# Nanobody substitutions at a thioredoxin surface

An exposed tryptophan, just ahead of the active-site cysteines, marks one edge of this site on thioredoxin from a Thermoplasmata archaeon. The rest is mainly a short helix and the loop after it, each bearing a methionine. The binder is a nanobody (VHH). All structures and binding changes here are a model's predictions, not observations.

Target sequence: MPVEVTGSDYPEIAKRYPFLVIDCWAPWCGPCKQITPIVEQLHQQYKGTMTFGFLNTDENQELAMEFGIMGIPTVLVIKEGKHVDSLVGVMPKAEMERRLKGYL

Starting nanobody: QVQLVESGGGLVQAGGSLRLSCAASGYTSGLYAMGWYRQAPGKERELVAGILIETGYTYYADSVKGRFTISRDNAKNTVYLQMNSLKPEDTAVYYCAAVDRDRGWPDYWGQGTQVTVSS

In silico complex, binder last:
């Protein structure tokens, strides 16, 4: 299962997982529902290579703004504790996978 | 449904300051966030600064941290960008944007205001 990310545990999660991919969502975000199943599939597919997480931006607004998230869904790419990319908006699984594999 | 009007752009010498304003009108009760994007010729539009309407949390791009300050006046539905220590690299069209809570991403854009920083 993808990791639950919060403002309080993000620093430890970012240190623990060298390649962290965070699905930023909120309960009111209809388009986010298209991304969540893709993240779950990729989490299973890439176990041991990429770690996937969920960030509820409504419950973690300060952290979301530290990443500059003005819109959701947004998928954050964190490598070695550094924010290296943001994948903004809805996209197909194949496109997300292609973009993420570019960071391997 | 929401109209955004920017003002305050212009020509300024390097090291100078400008203050941009963005007034929101229409149905503003559903706004989640407002912010400033900029687009230089031949470049993609980039987020410069943002603010959450309800809580006031702010964001700044690394290139403007320490020089730019975003603020809001909720009574007037107005967001400001104070731009200090301006550099020629800050030359761009600056766009105000607003995010509707129901949509989750910027759906409303101003017409843009030109900022030109001369050396």
């Amino acid at each position: 299962m993808p990791v639950e990310v919060t403002g309080s545990d993000y620093p430890e999660i970012a240190k623990r997982y060298p390649f962290l991919v965070i699905d930023c969502w909120a309960p009111w975000c209809g388009p986010c529902k298209q991304i969540t199943p893709i993240v779950e599939q990729l989490h299973q597919q890439y176990k041991g290579t990429m770690t996937f997480g969920f960030l509820n931006t409504d419950e973690n607004q300060e952290l979301a703004m530290e990443f500059g998230i003005m819109g959701i869904p947004t998928v954050l790419v964190i490598k070695e504790g550094k924010h290296v990319d943001s994948l903004v908006g809805v996209m197909p699984k194949a496109e997300m996978e292609r973009r993420l594999k570019g960071y391997l | 449904q929401v109209q955004l009007v920017e003002s305050g752009g212009g020509l300024v010498q390097a090291g100078g300051s400008l203050r941009l304003s963005c007034a929101a009108s229409g149905y503003t009760s559903g706004l989640y966030a407002m912010g400033w994007y900029r687009q230089a010729p031949g470049k993609e539009r980039e987020l410069v600064a943002g603010i959450l309407i309800e809580t006031g949390y702010t964001y700044y791009a690394d290139s403007v941290k320490g020089r730019f300050t975003i603020s809001r006046d909720n009574a007037k539905n107005t967001v400001y960008l104070q731009m200090n220590s301006l550099k020629p690299e800050d030359t761009a069209v600056y766009y105000c944007a607003a995010v509707d809570r129901d949509r989750g991403w910027p759906d409303y854009w101003g017409q843009g205001t030109q900022v030109t920083v001369s050396s």

Numbering runs sequentially along each chain, not by an antibody scheme. Initially, the binder's CDR2 lies against target Q61, E62 and M65, while CDR1 and CDR3 flank target W28 and the M70–I72 loop. Each mutant is built on the current lead, at first the starting design, and compared with it. Substitutions are always in the binder.

## G35I+Y59K+D102L

Y59 in CDR2 rests on target M65, F67 and G68. G35 in CDR1 grazes target M70, and D102 in CDR3 grazes target W28. The modeled complex suggests that this mutant loosens binding, and it is dropped. No reliable pose emerges. Trading a flat ring for a flexible, charged lysine may cost packing, though the other substitutions could contribute.

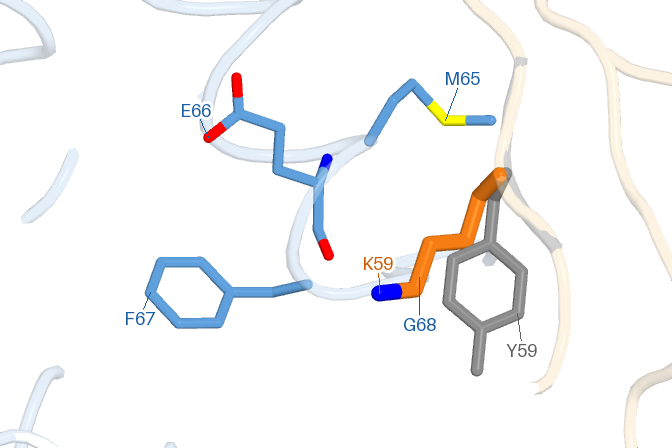
Y59K is overlaid on the earlier pose near target M65, F67 and G68, with the old side chain gray, the new one orange and target residues blue. These views use one predicted model apiece and draw its polar contacts as dashes; a bond that most other predictions lack is treated as absent in the text.

## G35K+Y57T+Y59A

Besides G35 and Y59, this mutant alters Y57 in CDR2, which covers target Q61, E62 and M65. Computed binding is much weaker, and the lead stands. The binder cannot be placed with confidence. Both rings around target M65 are gone and a charge is added near M70, any of which could hurt.

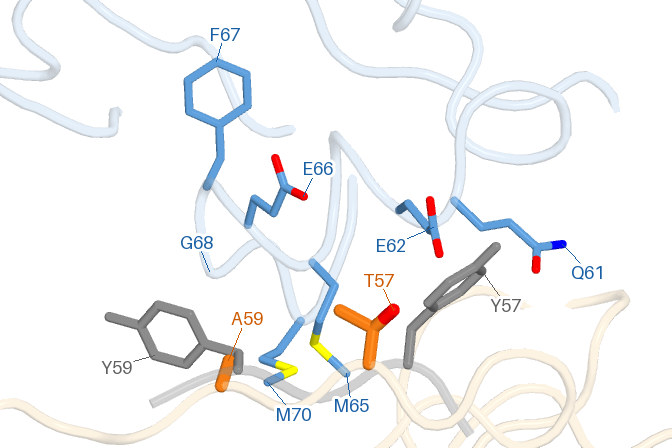
Y59A and Y57T are shown with target Q61, E62, M65, F67 and G68.

## Y57K

Here only the tyrosine over target Q61, E62 and M65 is replaced. The Y57K form is predicted to grip the target less tightly and is discarded. Its pose is uncertain. Lysine might seem a natural partner for E62, but any attraction apparently fails to repay the lost ring.

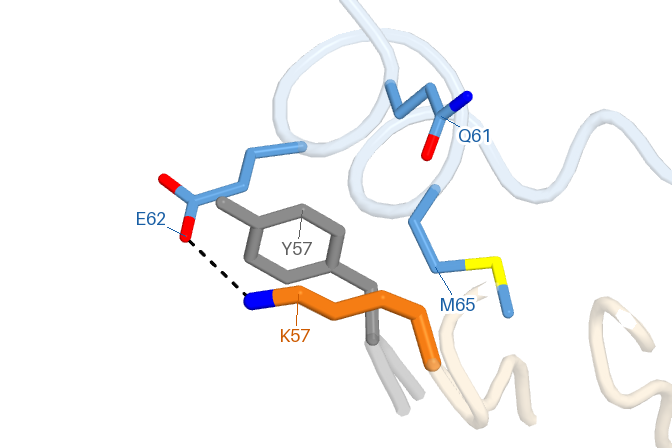
Y57K is shown with target Q61, E62 and M65.

## G50L+L52S+G104H

In CDR2, G50 skims target M65 and M70, and L52 contacts target Q61 and M65. G104 in CDR3 forms a backbone-to-backbone hydrogen bond with target I72. Introduced into the current lead, these substitutions produce a large predicted loss in binding and are not kept. Without a dependable pose the cause is open, although leucine at 50 may crowd the methionines.

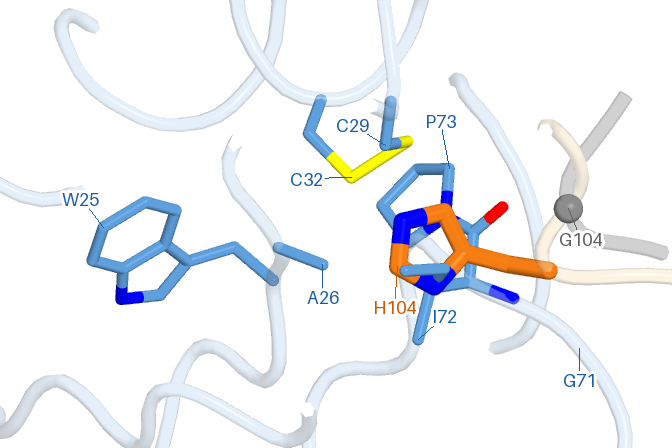
G104H is overlaid on the earlier pose near target C29, C32, G71, I72 and P73.

## L52V+Y57G+Y59R

All three original CDR2 residues lean on target M65. The model indicates severely impaired binding, so the lead is unchanged. No convincing arrangement is found. Removing so much nonpolar surface at once probably leaves that methionine poorly covered.

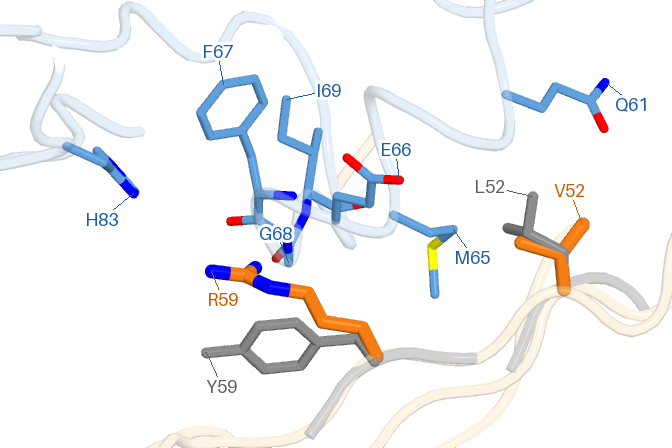
Y59R and L52V are overlaid on the earlier pose near target Q61, M65, F67 and G68.

## Y32G+G50I+R103L

Y32 in CDR1 lies against target W28, G50 sits near target M65 and M70, and R103 in CDR3 brushes target I72. With these substitutions, the complex is expected to form far less readily, and the mutant is set aside. Its placement is unresolved. Loss of the Y32 ring and added bulk at 50 are both plausible causes.

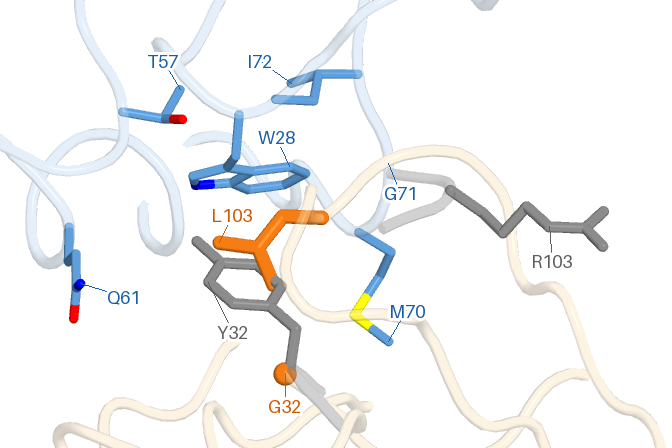
R103L and Y32G are overlaid on the earlier pose near target W28, Q61, M70 and I72.

## L52T

This substitution targets no position but L52, which sits against target Q61 and M65. The modeled complex suggests that L52T tightens binding greatly, and it becomes the current lead. Threonine keeps the same partners, and binder Y32 now also reaches Q61. A shorter, partly polar side chain may suit the glutamine and let CDR1 settle closer. Earlier serine and valine substitutions came with other changes, so they cannot show which property matters.

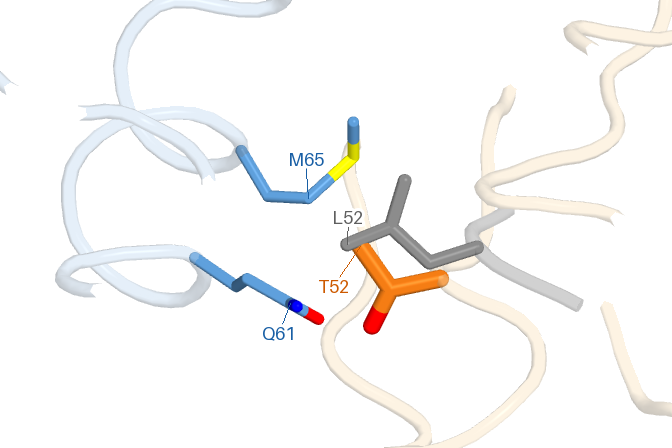
L52T is shown with target Q61 and M65.

## Y57N+V99W+W105F

Y57 spans the target helix. In CDR3, V99 contacts target M70, and W105 lies over target G71, V88 and G89. Computed binding is far weaker, and the L52T design remains the lead. The model gives no trustworthy pose. Tryptophan may be too large beside M70, and phenylalanine may cover too little at 105.

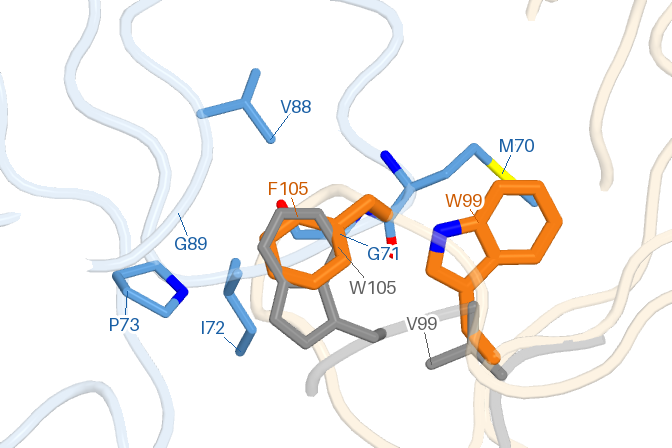
W105F and V99W are overlaid on the earlier pose near target M70, G71, V88 and G89.

## Y57F

Y57, still over target Q61, E62 and M65, loses only its hydroxyl. The Y57F form is predicted to grip about as tightly, and the lead keeps tyrosine. Phenylalanine touches the same residues, which suggests that the ring does the work and the hydroxyl is dispensable.

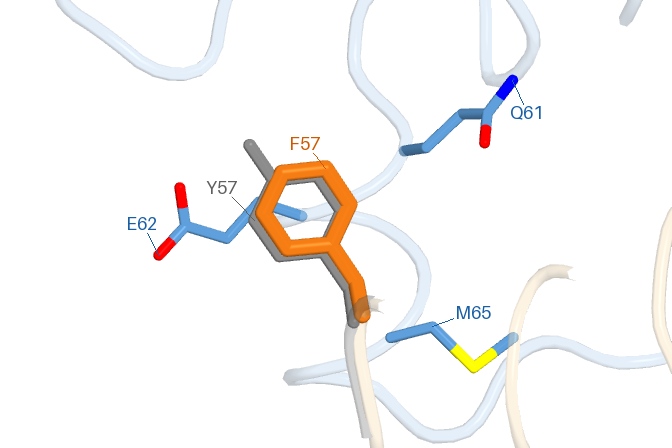
Y57F is shown with target Q61, E62 and M65.

## Y32T+D100E+D102N

Y32 now contacts target W28 and Q61 and hydrogen-bonds to the backbone of target T57. D100 and D102 in CDR3 only graze W28. Together, the substitutions produce a steep predicted loss in binding and are rejected. No pose is well supported. Threonine is probably too short to span the tyrosine's partners, though its effect is not isolated.

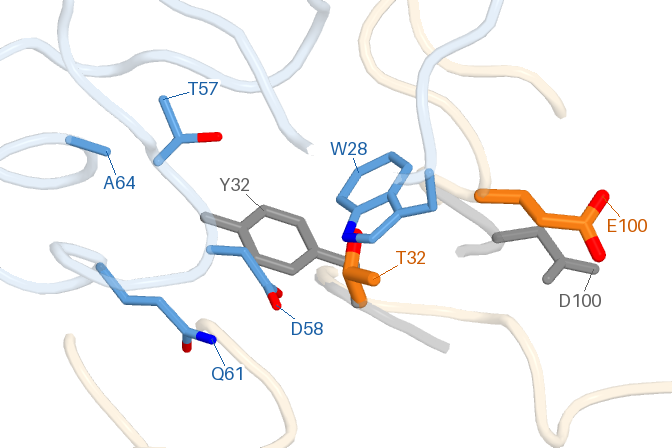
Y32T and D100E are overlaid on the earlier pose near target W28, T57 and Q61.

## T55S+Y57N+G104W

T55 in CDR2 hydrogen-bonds to target Q61, Y57 covers the helix, and G104 pairs with the backbone of target I72. The model indicates improved binding, and this mutant takes over as the current lead.

W104 keeps the backbone bond, nestles against target T57 and I72, and hydrogen-bonds to target D58. Binder S55 merely brushes target E62, while N57 retains E62 and M65 but not Q61. Binder Y32 leaves target W28, meets M65 and bonds to the I69 backbone. Framework Y37 replaces binder A33 against target M70. The indole, with its broad face and hydrogen-bond donor, is the likeliest source of the gain, but it is not tested alone.

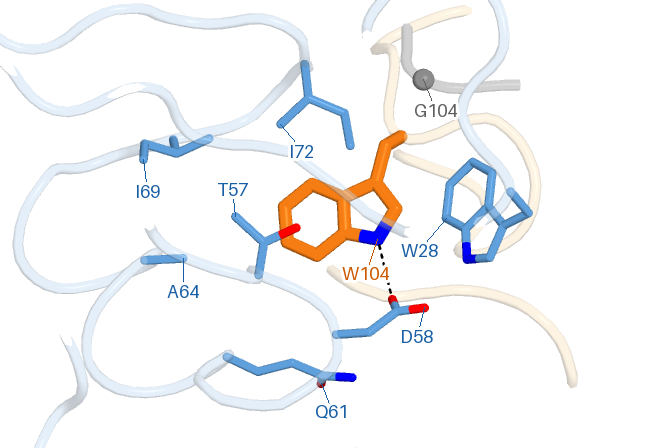
G104W is shown with target W28, T57, D58, I69 and I72.

## T52L+W104G+P106T

T52 contacts target M65, W104 engages target T57, D58 and I72, and P106 in CDR3 skims target M70 and G71. With these substitutions, the complex is expected to form much less readily, so the lead holds. The binding mode is undetermined. Undoing L52T and removing the indole could explain the loss, and replacing proline may also loosen the loop.

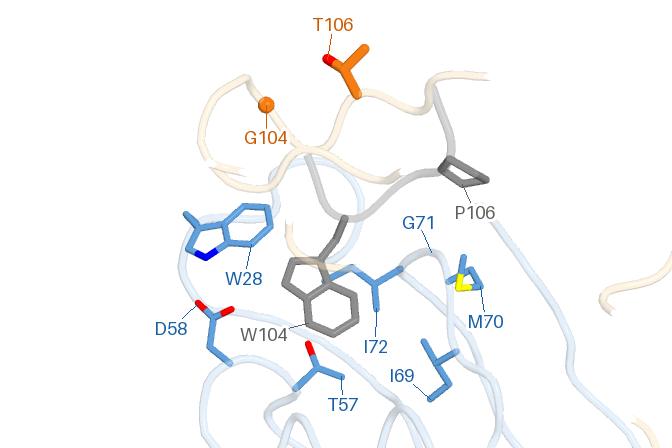
W104G and P106T are overlaid on the earlier pose near target T57, D58, M70, G71 and I72.

## S55N+T58V+W105I

Binder S55 and T58 in CDR2 lightly touch target E62 and M65, respectively, while W105 covers target G71, I72, V88 and G89. The modeled complex suggests that binding loosens sharply, and the mutant is dropped. I105 only grazes target M70, G71 and I72. N55 finds no lasting partner, V58 stays marginal, and Y32 loses its bond to target I69. Isoleucine probably cannot replace a wide ring lying over glycines.

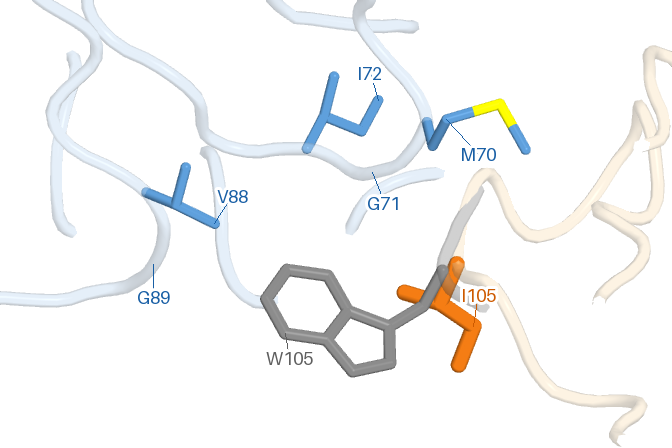
W105I is shown with target M70, G71, I72, V88 and G89.

## N57G+R103N+P106K

N57 rests on target E62 and M65, R103 has no consistent partner, and P106 lies near target M70 and G71. Computed binding is much weaker, and the lead is retained. G57 scarcely reaches the helix, and neither N103 nor K106 engages the target. W104 gains target G71 but loses its backbone bond to I72, while W105 leaves G71 and Y37 leaves M70. CDR3 appears to shift, perhaps because proline no longer restrains it.

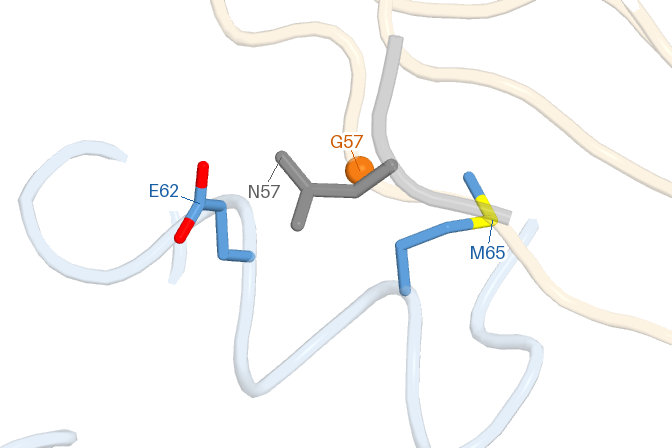
N57G is shown with target E62 and M65.

## T52V+N57D+W105Y

T52 and N57 share target M65, N57 also meets target E62, and W105 spans target G71, I72, V88 and G89. This form is predicted to grip far less tightly and is not carried forward. No credible pose is available. Aspartate may repel E62, valine lacks threonine's hydroxyl, and tyrosine offers less surface than tryptophan, but these effects cannot be separated.

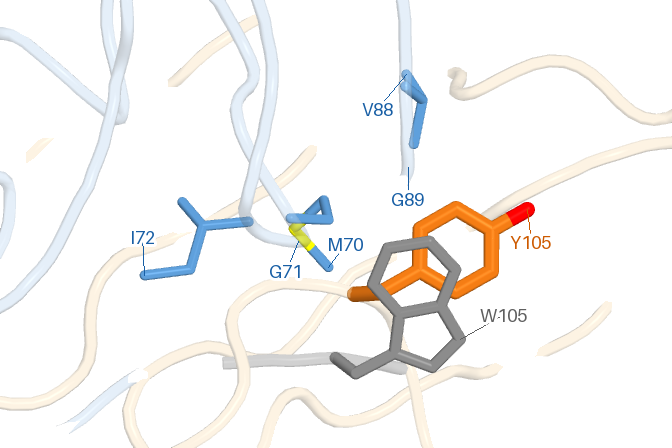
W105Y is overlaid on the earlier pose near target G71, I72, V88 and G89.

## M34L+N57Y+D102S

M34 in CDR1 brushes target M70, N57 contacts target E62 and M65, and D102 grazes target W28. Introduced into the current lead, the substitutions produce a predicted gain in binding, and all are kept. Y57 again covers Q61 as well as E62 and M65, while L34 and S102 remain peripheral. Y32 gives up target M65 and its bond to I69. The restored ring plausibly drives the gain, implying that asparagine was tolerated rather than preferred.

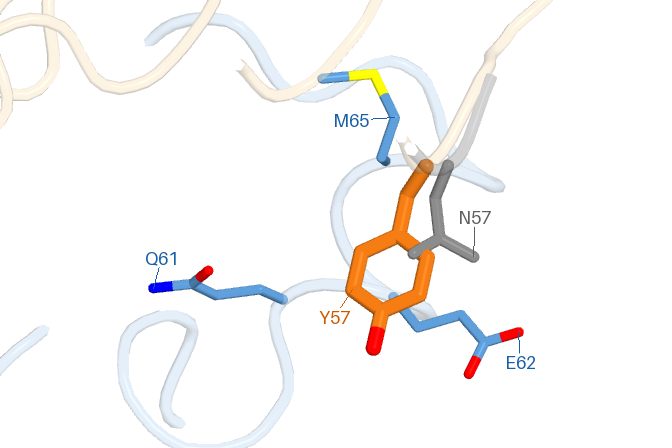
N57Y is shown with target Q61, E62 and M65.

## The final design

This last mutant is the best overall and differs from the start by M34L+L52T+T55S+D102S+G104W. It is predicted to bind far better than the starting nanobody, with moderate confidence in the modeled interface.

Final nanobody: QVQLVESGGGLVQAGGSLRLSCAASGYTSGLYALGWYRQAPGKERELVAGITIESGYTYYADSVKGRFTISRDNAKNTVYLQMNSLKPEDTAVYYCAAVDRSRWWPDYWGQGTQVTVSS

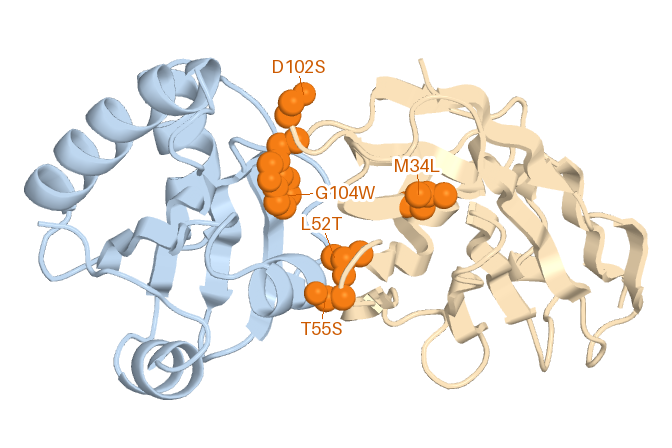
The whole final complex shows the target in pale blue and the binder in pale orange, with side chains that differ from the start as orange spheres.

## What this target wants from a binder

Along the target helix, the predictions favor a compact threonine at binder position 52 beside M65, the only gain traced to a single substitution. They also favor a ring at 57, either tyrosine or phenylalanine, across Q61, E62 and M65. Binder Y59 extends this cover to target F67 and G68, and Y32 meets target Q61.

Along the target loop, the predictions favor tryptophan at 104, which contacts target T57, D58 and I72 while preserving the backbone pairing. A second tryptophan at 105 lies over target G71, I72 and V88. Binder V99 and framework L47 supply aliphatic contacts to target M70. Target W28, though conspicuous, ends up only lightly touched.

The predictions disfavor lysine at 57. Less certainly, since the evidence comes from combined substitutions, they disfavor aspartate or glycine at 57, bulk at 35, 50 or 99, and replacing Y32, Y59, W105 or P106.